The target is a Tox-PAAR-like domain-containing protein from bacteria.

Target sequence: MFPASTKQAGQCFAFPDVCKTPSPGGPVPIPYPNIGMVMQVQQESTKVKFAGKGAVTKKSKMNRSQGDEAGTAGGVVSNQNMGPVAYKQGSDKVKVEGQPTQHLTAMTGHNGSNANMPAGLQVVPSQVRVLVGL

Starting binder, a nanobody: QVQLQESGGGLVQAGGSLRLSCKASGITLRTNPVTWYRQAPGKERELVALITIYDHTKTVDSVKGRFTISRDNVQNTVYLEMNNLKPEDTAVYYCNALDPLRLPTYWGQGTQVTVSS

The predicted pose of the binder on its target:
């Protein structure tokens, strides 16, 4: 049983988010952390709340991320920096509005819809009262 | 000043076990997520395991059932228990801590694990 993700709080983290970074000899690839703040999600549920805040599902995403600001020439896969963070899978047992609900340790893709770093996780819980099975 | 110190690496034969430690000063690991990464020569660092507050854990599929992450809040230390080690587990192992309030991440210097056949 894991704490459910909601719009109240939480953080998602991935490394390495490799972005091309300007240098005197031209852009060079540099690994960055990438952090998504779950309170910034869009498309959270407006019908279902966990602990008083909208439930986060596989449809929900954070439109911006933090950590790779210096990588202005863009991610080596996504061609952007500070790009979206999206959930990949979620709970097999609990759905909200037809979509798997997300939770602490849920998998995320970072810095772009074609994720520049596809192996991220929610590492900080949104709340700790409502637990979901996986 | 925040410091993370890994220890417990070494040379071990395939099938053997090691326990890695990540001891912190300057932050408390009770309130910060801690992740183990590893880096084999010529490869990028890759996620191995996570422990969050309240001891929720995640391990990647390639080490699931073989590696266990845990925390001792009194010693301010996170452990990676590695069993049934394989040559493919040979890497430098790093711990990483995320400070949710300030958002910088902190890395240790790494500890070498070498698994011989």

Every structure and every outcome described here comes from a model's prediction, and none has been checked by experiment.

The first round changes two residues in CDR3. The binder's Pro100 makes a backbone hydrogen bond to the target's Gln11 and rests against its Val124, while the binder's Leu103 sits on the target's Met37. What's the verdict on P100L + L103Q?

Unfavourable, with much weaker binding predicted. Leu100 still meets Val124, but the hydrogen bond to Gln11 is gone, and Gln103 makes only slight contact with Gln11, Ile35, Met37 and Gln66. The binder's Pro33 also loses Val124. A polar glutamine probably suits this greasy patch less well than leucine, though the round can't separate the two replacements. The starting design remains the current lead.

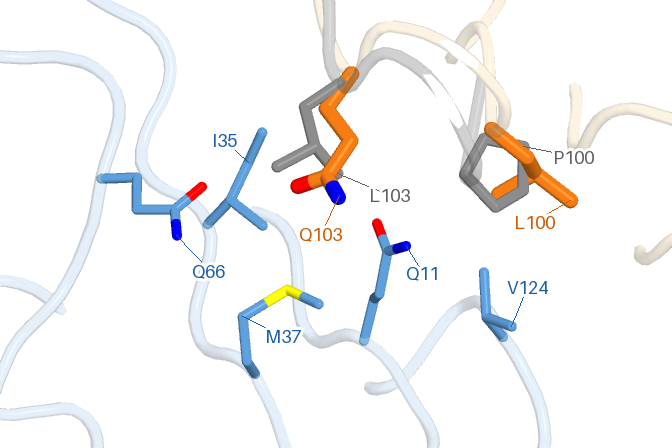
P100L and L103Q near the target's Gln11, Ile35, Met37, Gln66 and Val124, with old side chains in gray, new ones in orange and the target in blue. Only one of the repeated predictions is pictured each time, with dashes for its possible hydrogen bonds; the text follows the consensus of the predictions, so the two can differ.

Next, Leu50 in CDR2 lies against the target's Leu121 and Val123, and Leu98 in CDR3 lightly touches Gln11, Ile35, Val123 and Val124. Could I trouble you to assess whether L50M + L98N turns this into a better or a worse binder?

A much worse binder, by prediction. The model can't place the variant confidently, so its new contacts can't be read. Asparagine is polar where leucine was greasy, which may be part of the trouble, but methionine changed in the same round. The lead stays as it was.

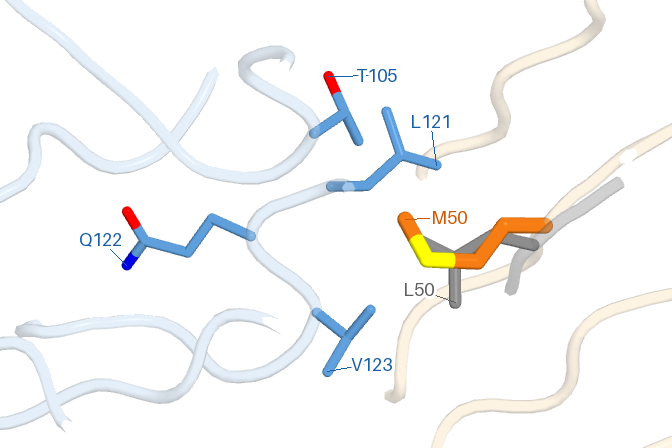
L50M beside the target's Thr105, Leu121, Gln122 and Val123.

Two neighbours in CDR2 come next. Ile53 has no steady contact with the target, and Tyr54 rests on the target's Val128. Hypothetically, would I53T + Y54L make this binder worse at binding the target or better?

Better, and by a large predicted margin. Leu54 keeps Val128 and adds the target's Leu104 and Pro125, while Thr53 still has no steady contact. Elsewhere, Leu103 loses Met37. A compact, greasy leucine may simply fit among these hydrophobic residues better than a tyrosine ring. Thr53 and Leu54 are both carried forward in the new lead.

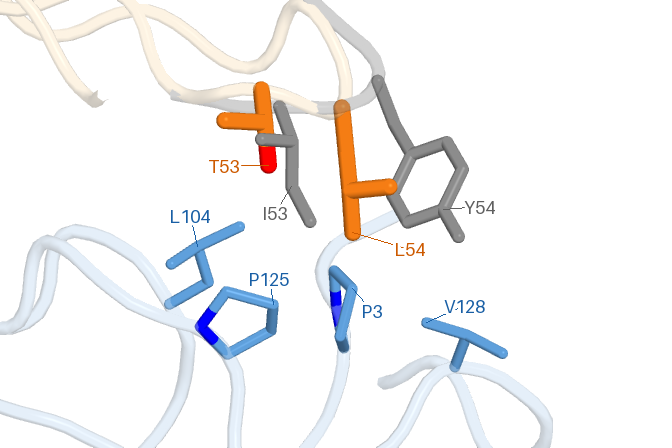
I53T and Y54L near the target's Pro3, Leu104, Pro125 and Val128.

In this lead, Leu50 covers the target's Leu121 and Val123, and the binder's Thr105, in CDR3, sits on the target's Phe13. What's the verdict on L50M + T105D?

Unfavourable, with far weaker binding expected. The binder settles in a different pose, where Met50 meets Ala119 and Leu121 and Asp105 has no steady partner. A negative charge is a poor match for the aromatic ring of Phe13, which may be why that contact disappears. Neither replacement is kept.

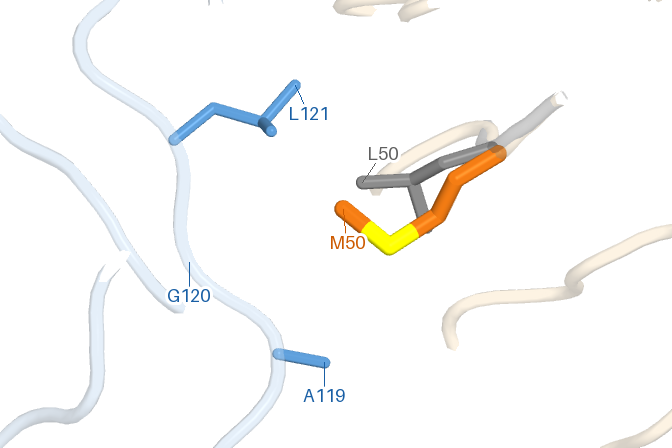
L50M near the target's Ala119, Gly120 and Leu121, with the old binder laid onto the new pose.

The next round alters three positions. His56 in CDR2 uses its side chain to hydrogen-bond the backbone of the target's Met1, and also packs against Phe2, Pro3 and Leu104. Pro100 has its backbone hydrogen bond to Gln11 and its contact with Val124. Leu101, in CDR3, has no steady contact. Could I trouble you to assess whether H56Y + P100K + L101D gives a better or a worse binder?

A better binder, according to the model. Tyr56 and Lys100 keep every contact of the residues they replace, and Asp101 still touches nothing steadily. Around them, Thr52 gains Val123, Leu98 gains Ile35 and Leu103 regains Met37, while Tyr37 loses Phe13, Leu47 loses Leu121 and Lys58 loses the target's Thr105. These exchanges don't clearly explain the gain. Tyr56, Lys100 and Asp101 join the current lead.

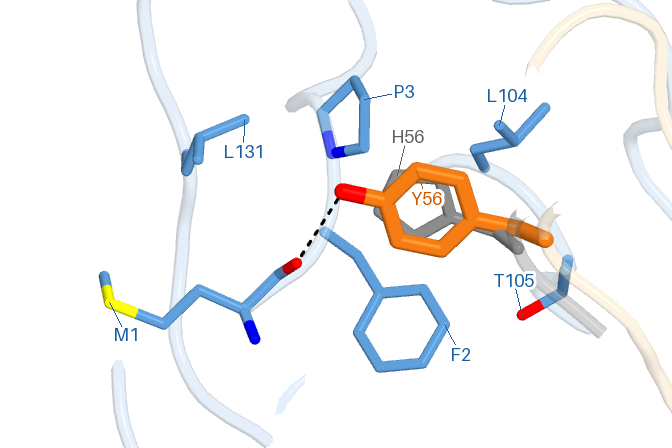
H56Y near the target's Met1, Phe2, Pro3, Leu104, Thr105 and Leu131.

Leu50 now touches the target's Val123, and Asn96 in CDR3 only grazes Phe13. Hypothetically, would L50D + N96Y make this binder worse at binding the target or better?

Worse, and by a wide predicted margin. No trustworthy placement emerges, so the new contacts stay unknown. Aspartate would set a negative charge against a greasy valine, a likely handicap, although the tyrosine's share can't be ruled out. The lead is unchanged.

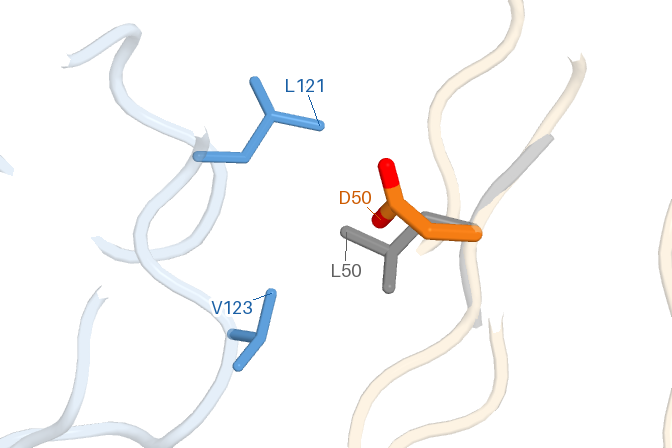
L50D near the target's Leu121 and Val123, with the variant laid onto the earlier design's pose.

Three contact residues change together in the next round. Leu54 touches the target's Leu104 and Pro125, Tyr56 bonds to the backbone of Met1 and covers Phe2, Pro3 and Leu104, and Leu103 sits on Met37. What's the verdict on L54M + Y56H + L103W?

Unfavourable, with weaker binding predicted. Met54 trades Leu104 for Pro3 and Val128 while holding on to Pro125. His56 matches all of tyrosine's contacts, and Trp103 keeps Met37 and adds Gln66. Tyr37 also regains Phe13 and Leu47 regains Leu121, while Leu98 loses Ile35. Most contacts are kept or gained, so they don't explain the decline. All three replacements are dropped.

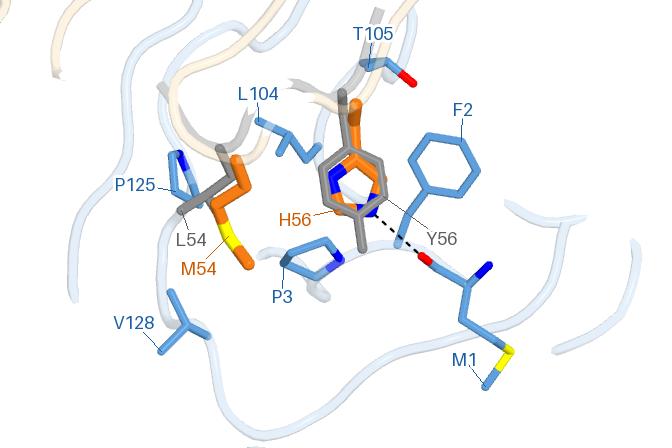
L54M and Y56H near the target's Met1, Phe2, Pro3, Leu104, Thr105, Pro125 and Val128.

In CDR1, Thr35 only brushes the target's Phe13, while in CDR3 Leu103 packs against Met37. Could I trouble you to assess whether T35H + L103W turns the current lead into a better or a worse binder?

A much worse binder, on the model's reckoning. His35 does pack on Phe13, but Trp103 swaps Met37 for Ile35, and Leu50 loses Val123. Both new side chains are larger, and the added bulk may disturb neighbouring contacts. The lead stands.

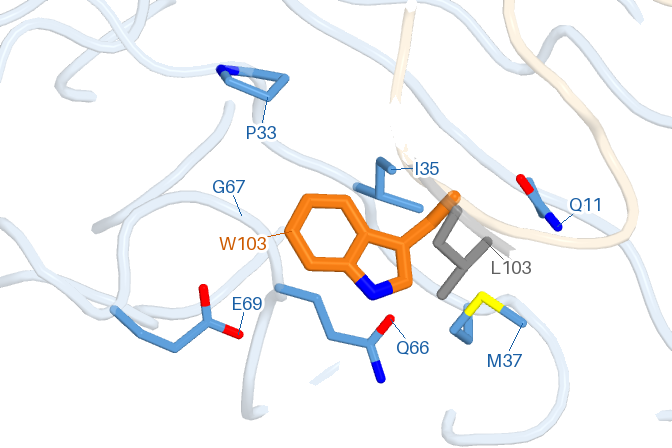
L103W near the target's Gln11, Pro33, Ile35, Met37, Gln66, Gly67 and Glu69.

The binder's Pro33, in CDR1, lies on the target's Val123 and Val124. Thr53 lightly touches those valines and Pro125, and the binder's Thr105 packs on the target's Phe13 and Pro33. Hypothetically, would P33L + T53I + T105S make this binder worse or better at binding the target?

Worse, with a large predicted loss. The model finds no dependable pose, so the fate of each contact is unclear. Leucine is as greasy as proline, so polarity is unlikely to be the problem at position 33; losing proline's rigidity might matter, but three changes came at once. None is retained.

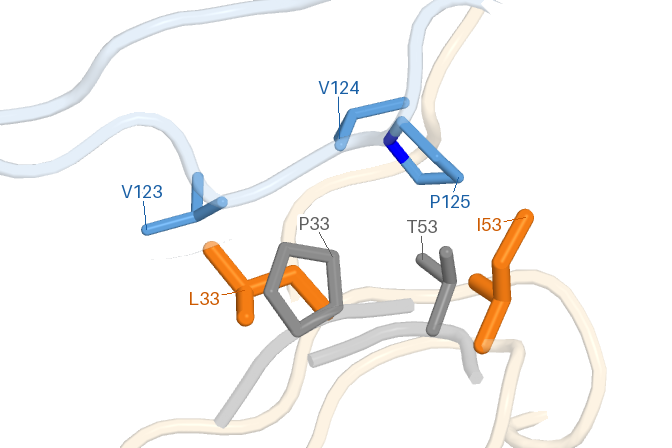
P33L and T53I near the target's Val123, Val124 and Pro125.

Thr52 in CDR2 packs on the target's Leu104 and Val123. Nearby, Tyr56 bonds to the backbone of Met1 and covers Phe2, Pro3 and Leu104. What's the verdict on T52R + Y56E?

Unfavourable, with far weaker binding predicted. The variant has no reliable pose. Each replacement brings a charge to a largely hydrophobic area, and glutamate also gives up the aromatic ring, which together may account for the loss. The current lead keeps Thr52 and Tyr56.

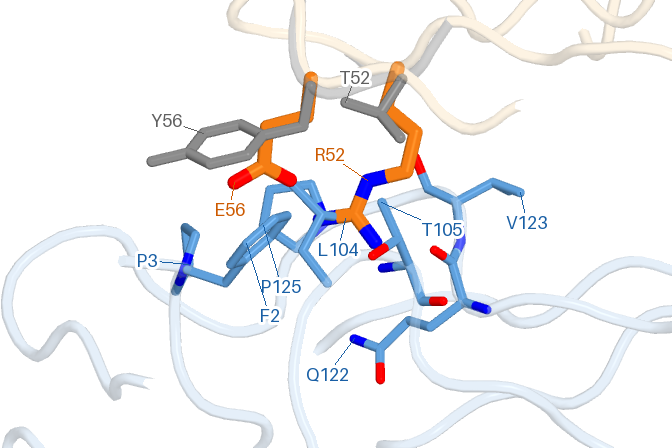
T52R and Y56E near the target's Phe2, Pro3, Leu104, Thr105, Gln122, Val123 and Pro125, with the variant laid onto the earlier design's pose.

The next round reaches across three loops. Pro33 covers the target's Val123 and Val124, Leu50 touches Val123, and Leu98 sits on Ile35. Could I trouble you to assess whether P33K + L50I + L98T makes a better or a worse binder?

A far worse binder, the model suggests, and again one it can't position with confidence. Lysine's charge looks ill-suited to a pair of valines, though the other two replacements may contribute. The lead is untouched.

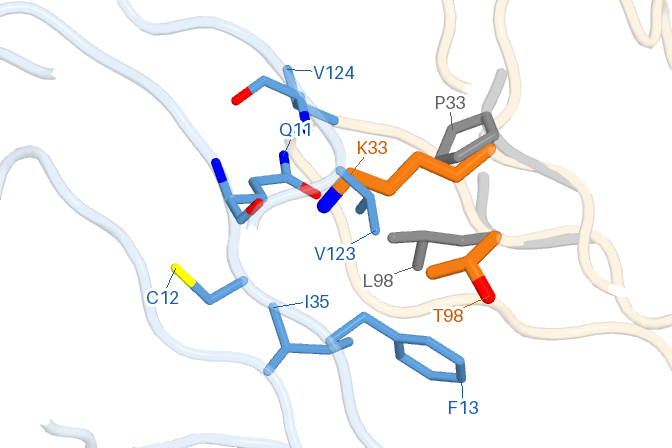
P33K and L98T near the target's Gln11, Cys12, Phe13, Ile35, Val123 and Val124, with the variant laid onto the earlier design's pose.

Back in CDR2, Leu50 touches the target's Val123 and Leu54 touches Leu104 and Pro125. Hypothetically, would L50M + L54F make this binder worse at binding the target or better?

Worse, by a large predicted margin. Met50 meets the target's Thr105, Leu121 and Val123, but Phe54 holds only Val128. Tyr37, Leu47 and Lys58 gain Phe13, Leu121 and Thr105 respectively, while Tyr56 loses its hydrogen bond to Met1 and Leu98 loses Ile35. The larger phenylalanine ring may fit poorly where leucine sat. Both positions stay leucine in the lead.

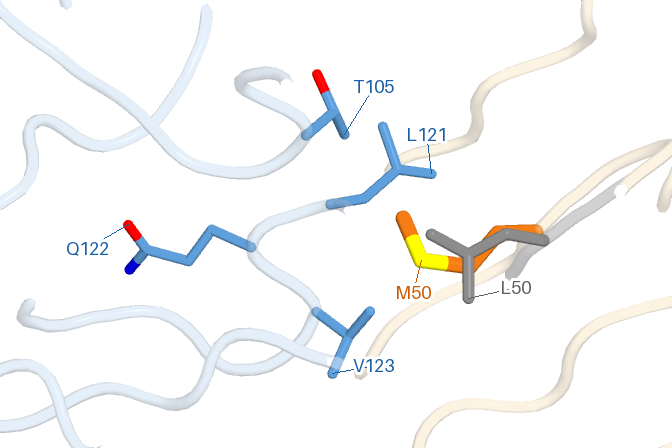
L50M near the target's Thr105, Leu121, Gln122 and Val123.

Leu50 again starts on the target's Val123, and this time its partner is Asp55, a CDR2 residue with no steady contact. What's the verdict on L50M + D55G?

Favourable: binding is predicted to improve. Met50 reaches the target's Thr105 and Leu121 as well as Val123, and Leu47 gains Leu121. Gly55 still has no steady contact, and Tyr56 loses its hydrogen bond to Met1. Methionine's longer, flexible side chain may help it cover more of the surface, but glycine's share is unknown. Met50 and Gly55 enter the new lead.

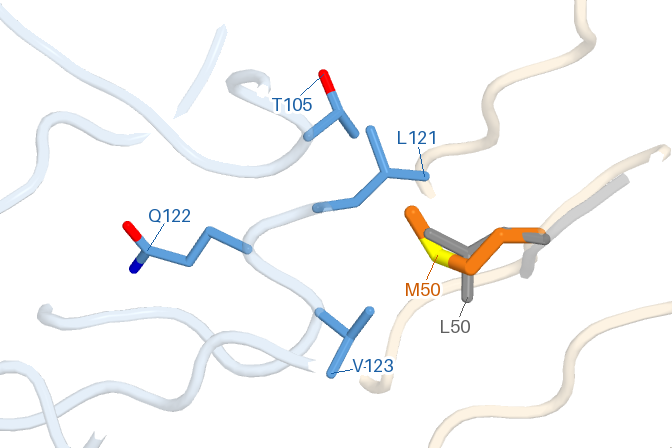
L50M near the target's Thr105, Leu121, Gln122 and Val123.

Lys58 in CDR2 packs on the target's Leu121, Asn96 grazes Phe13, and Leu98 covers Phe13 and Ile35. Could I trouble you to assess whether K58E + N96V + L98S yields a better or a worse binder?

A much worse binder, by prediction, without a pose firm enough to read. Serine is smaller and more polar than leucine, so it probably covers Phe13 and Ile35 less well, but the round doesn't isolate it. The lead is kept.

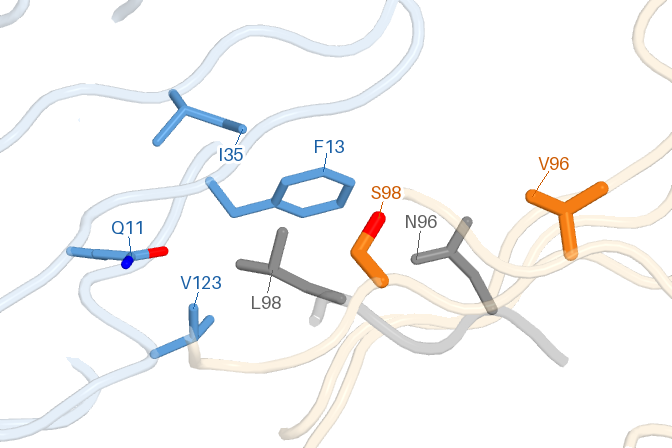
N96V and L98S near the target's Gln11, Phe13, Ile35 and Val123.

Pro33 rests on the target's Val123 and Val124, while Lys100 packs on Val124 and makes a backbone hydrogen bond to Gln11. Hypothetically, would P33E + K100L make this binder worse or better at binding the target?

Worse, with a large predicted drop and no confident placement. Glutamate would bring a negative charge to two greasy valines, a plausible cause, though leucine at 100 may also play a part. Pro33 and Lys100 remain.

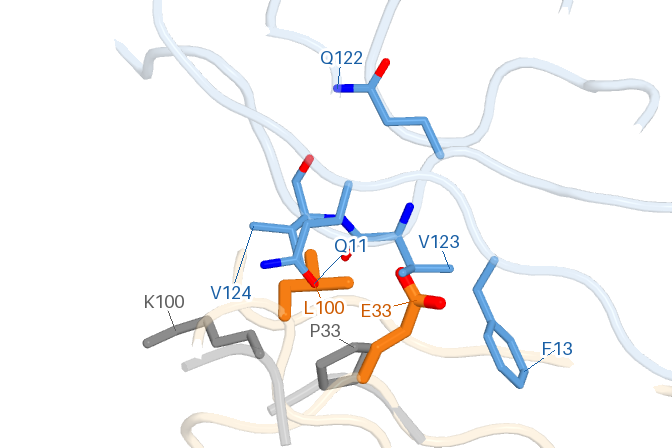
P33E and K100L near the target's Gln11, Phe13, Gln122, Val123 and Val124, with the variant laid onto the earlier design's pose.

The overall best is therefore the lead carrying Met50, Thr53, Leu54, Tyr56, Lys100, Asp101 and Gly55, predicted to bind far better than the starting design: QVQLQESGGGLVQAGGSLRLSCKASGITLRTNPVTWYRQAPGKERELVAMITTLGYTKTVDSVKGRFTISRDNVQNTVYLEMNNLKPEDTAVYYCNALDKDRLPTYWGQGTQVTVSS

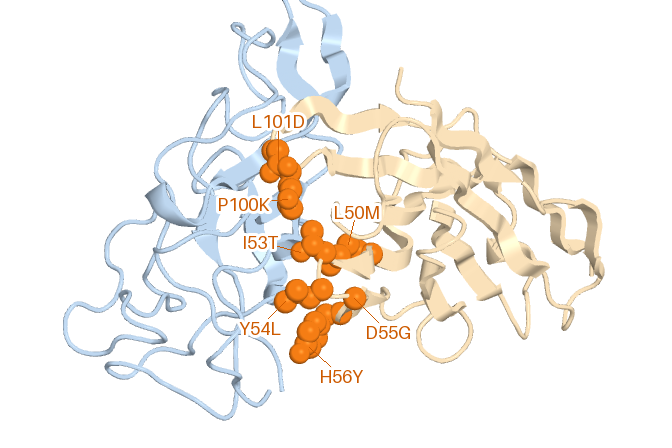
The whole final complex, with the target in pale blue, the binder in pale orange and the side chains that differ from the start as orange spheres.

What does this target want from a binder? The predictions favor a mostly greasy surface that matches its own. In CDR2, position 50 needs a hydrophobic side chain: leucine serves, and methionine does well alongside Gly55, while aspartate appears only in a losing pair. Position 54 favors leucine; tyrosine was replaced to advantage, and phenylalanine and methionine came in losing combinations. Position 56 suits an aromatic residue that covers Phe2, Pro3 and Leu104, and Thr52 is best left small and uncharged.

In CDR1, Pro33 covers Val123 and Val124, and every round that replaced it lost heavily. In CDR3, leucine is the safest choice at 98, over Phe13 and Ile35, and at 103, near Ile35 and Met37. Thr105 sits well on Phe13. Position 100 accepts lysine, with its backbone bonding to Gln11, whereas leucine there appears only in losing rounds. Framework residues Tyr37, Arg45 and Trp107 pack on Phe15, and were never varied.

The main things to avoid are charges facing the hydrophobic patches and polar replacements for the CDR3 leucines. Extra bulk at 54 or 103 also looks risky. Because replacements always came in groups, these remain leanings rather than rules.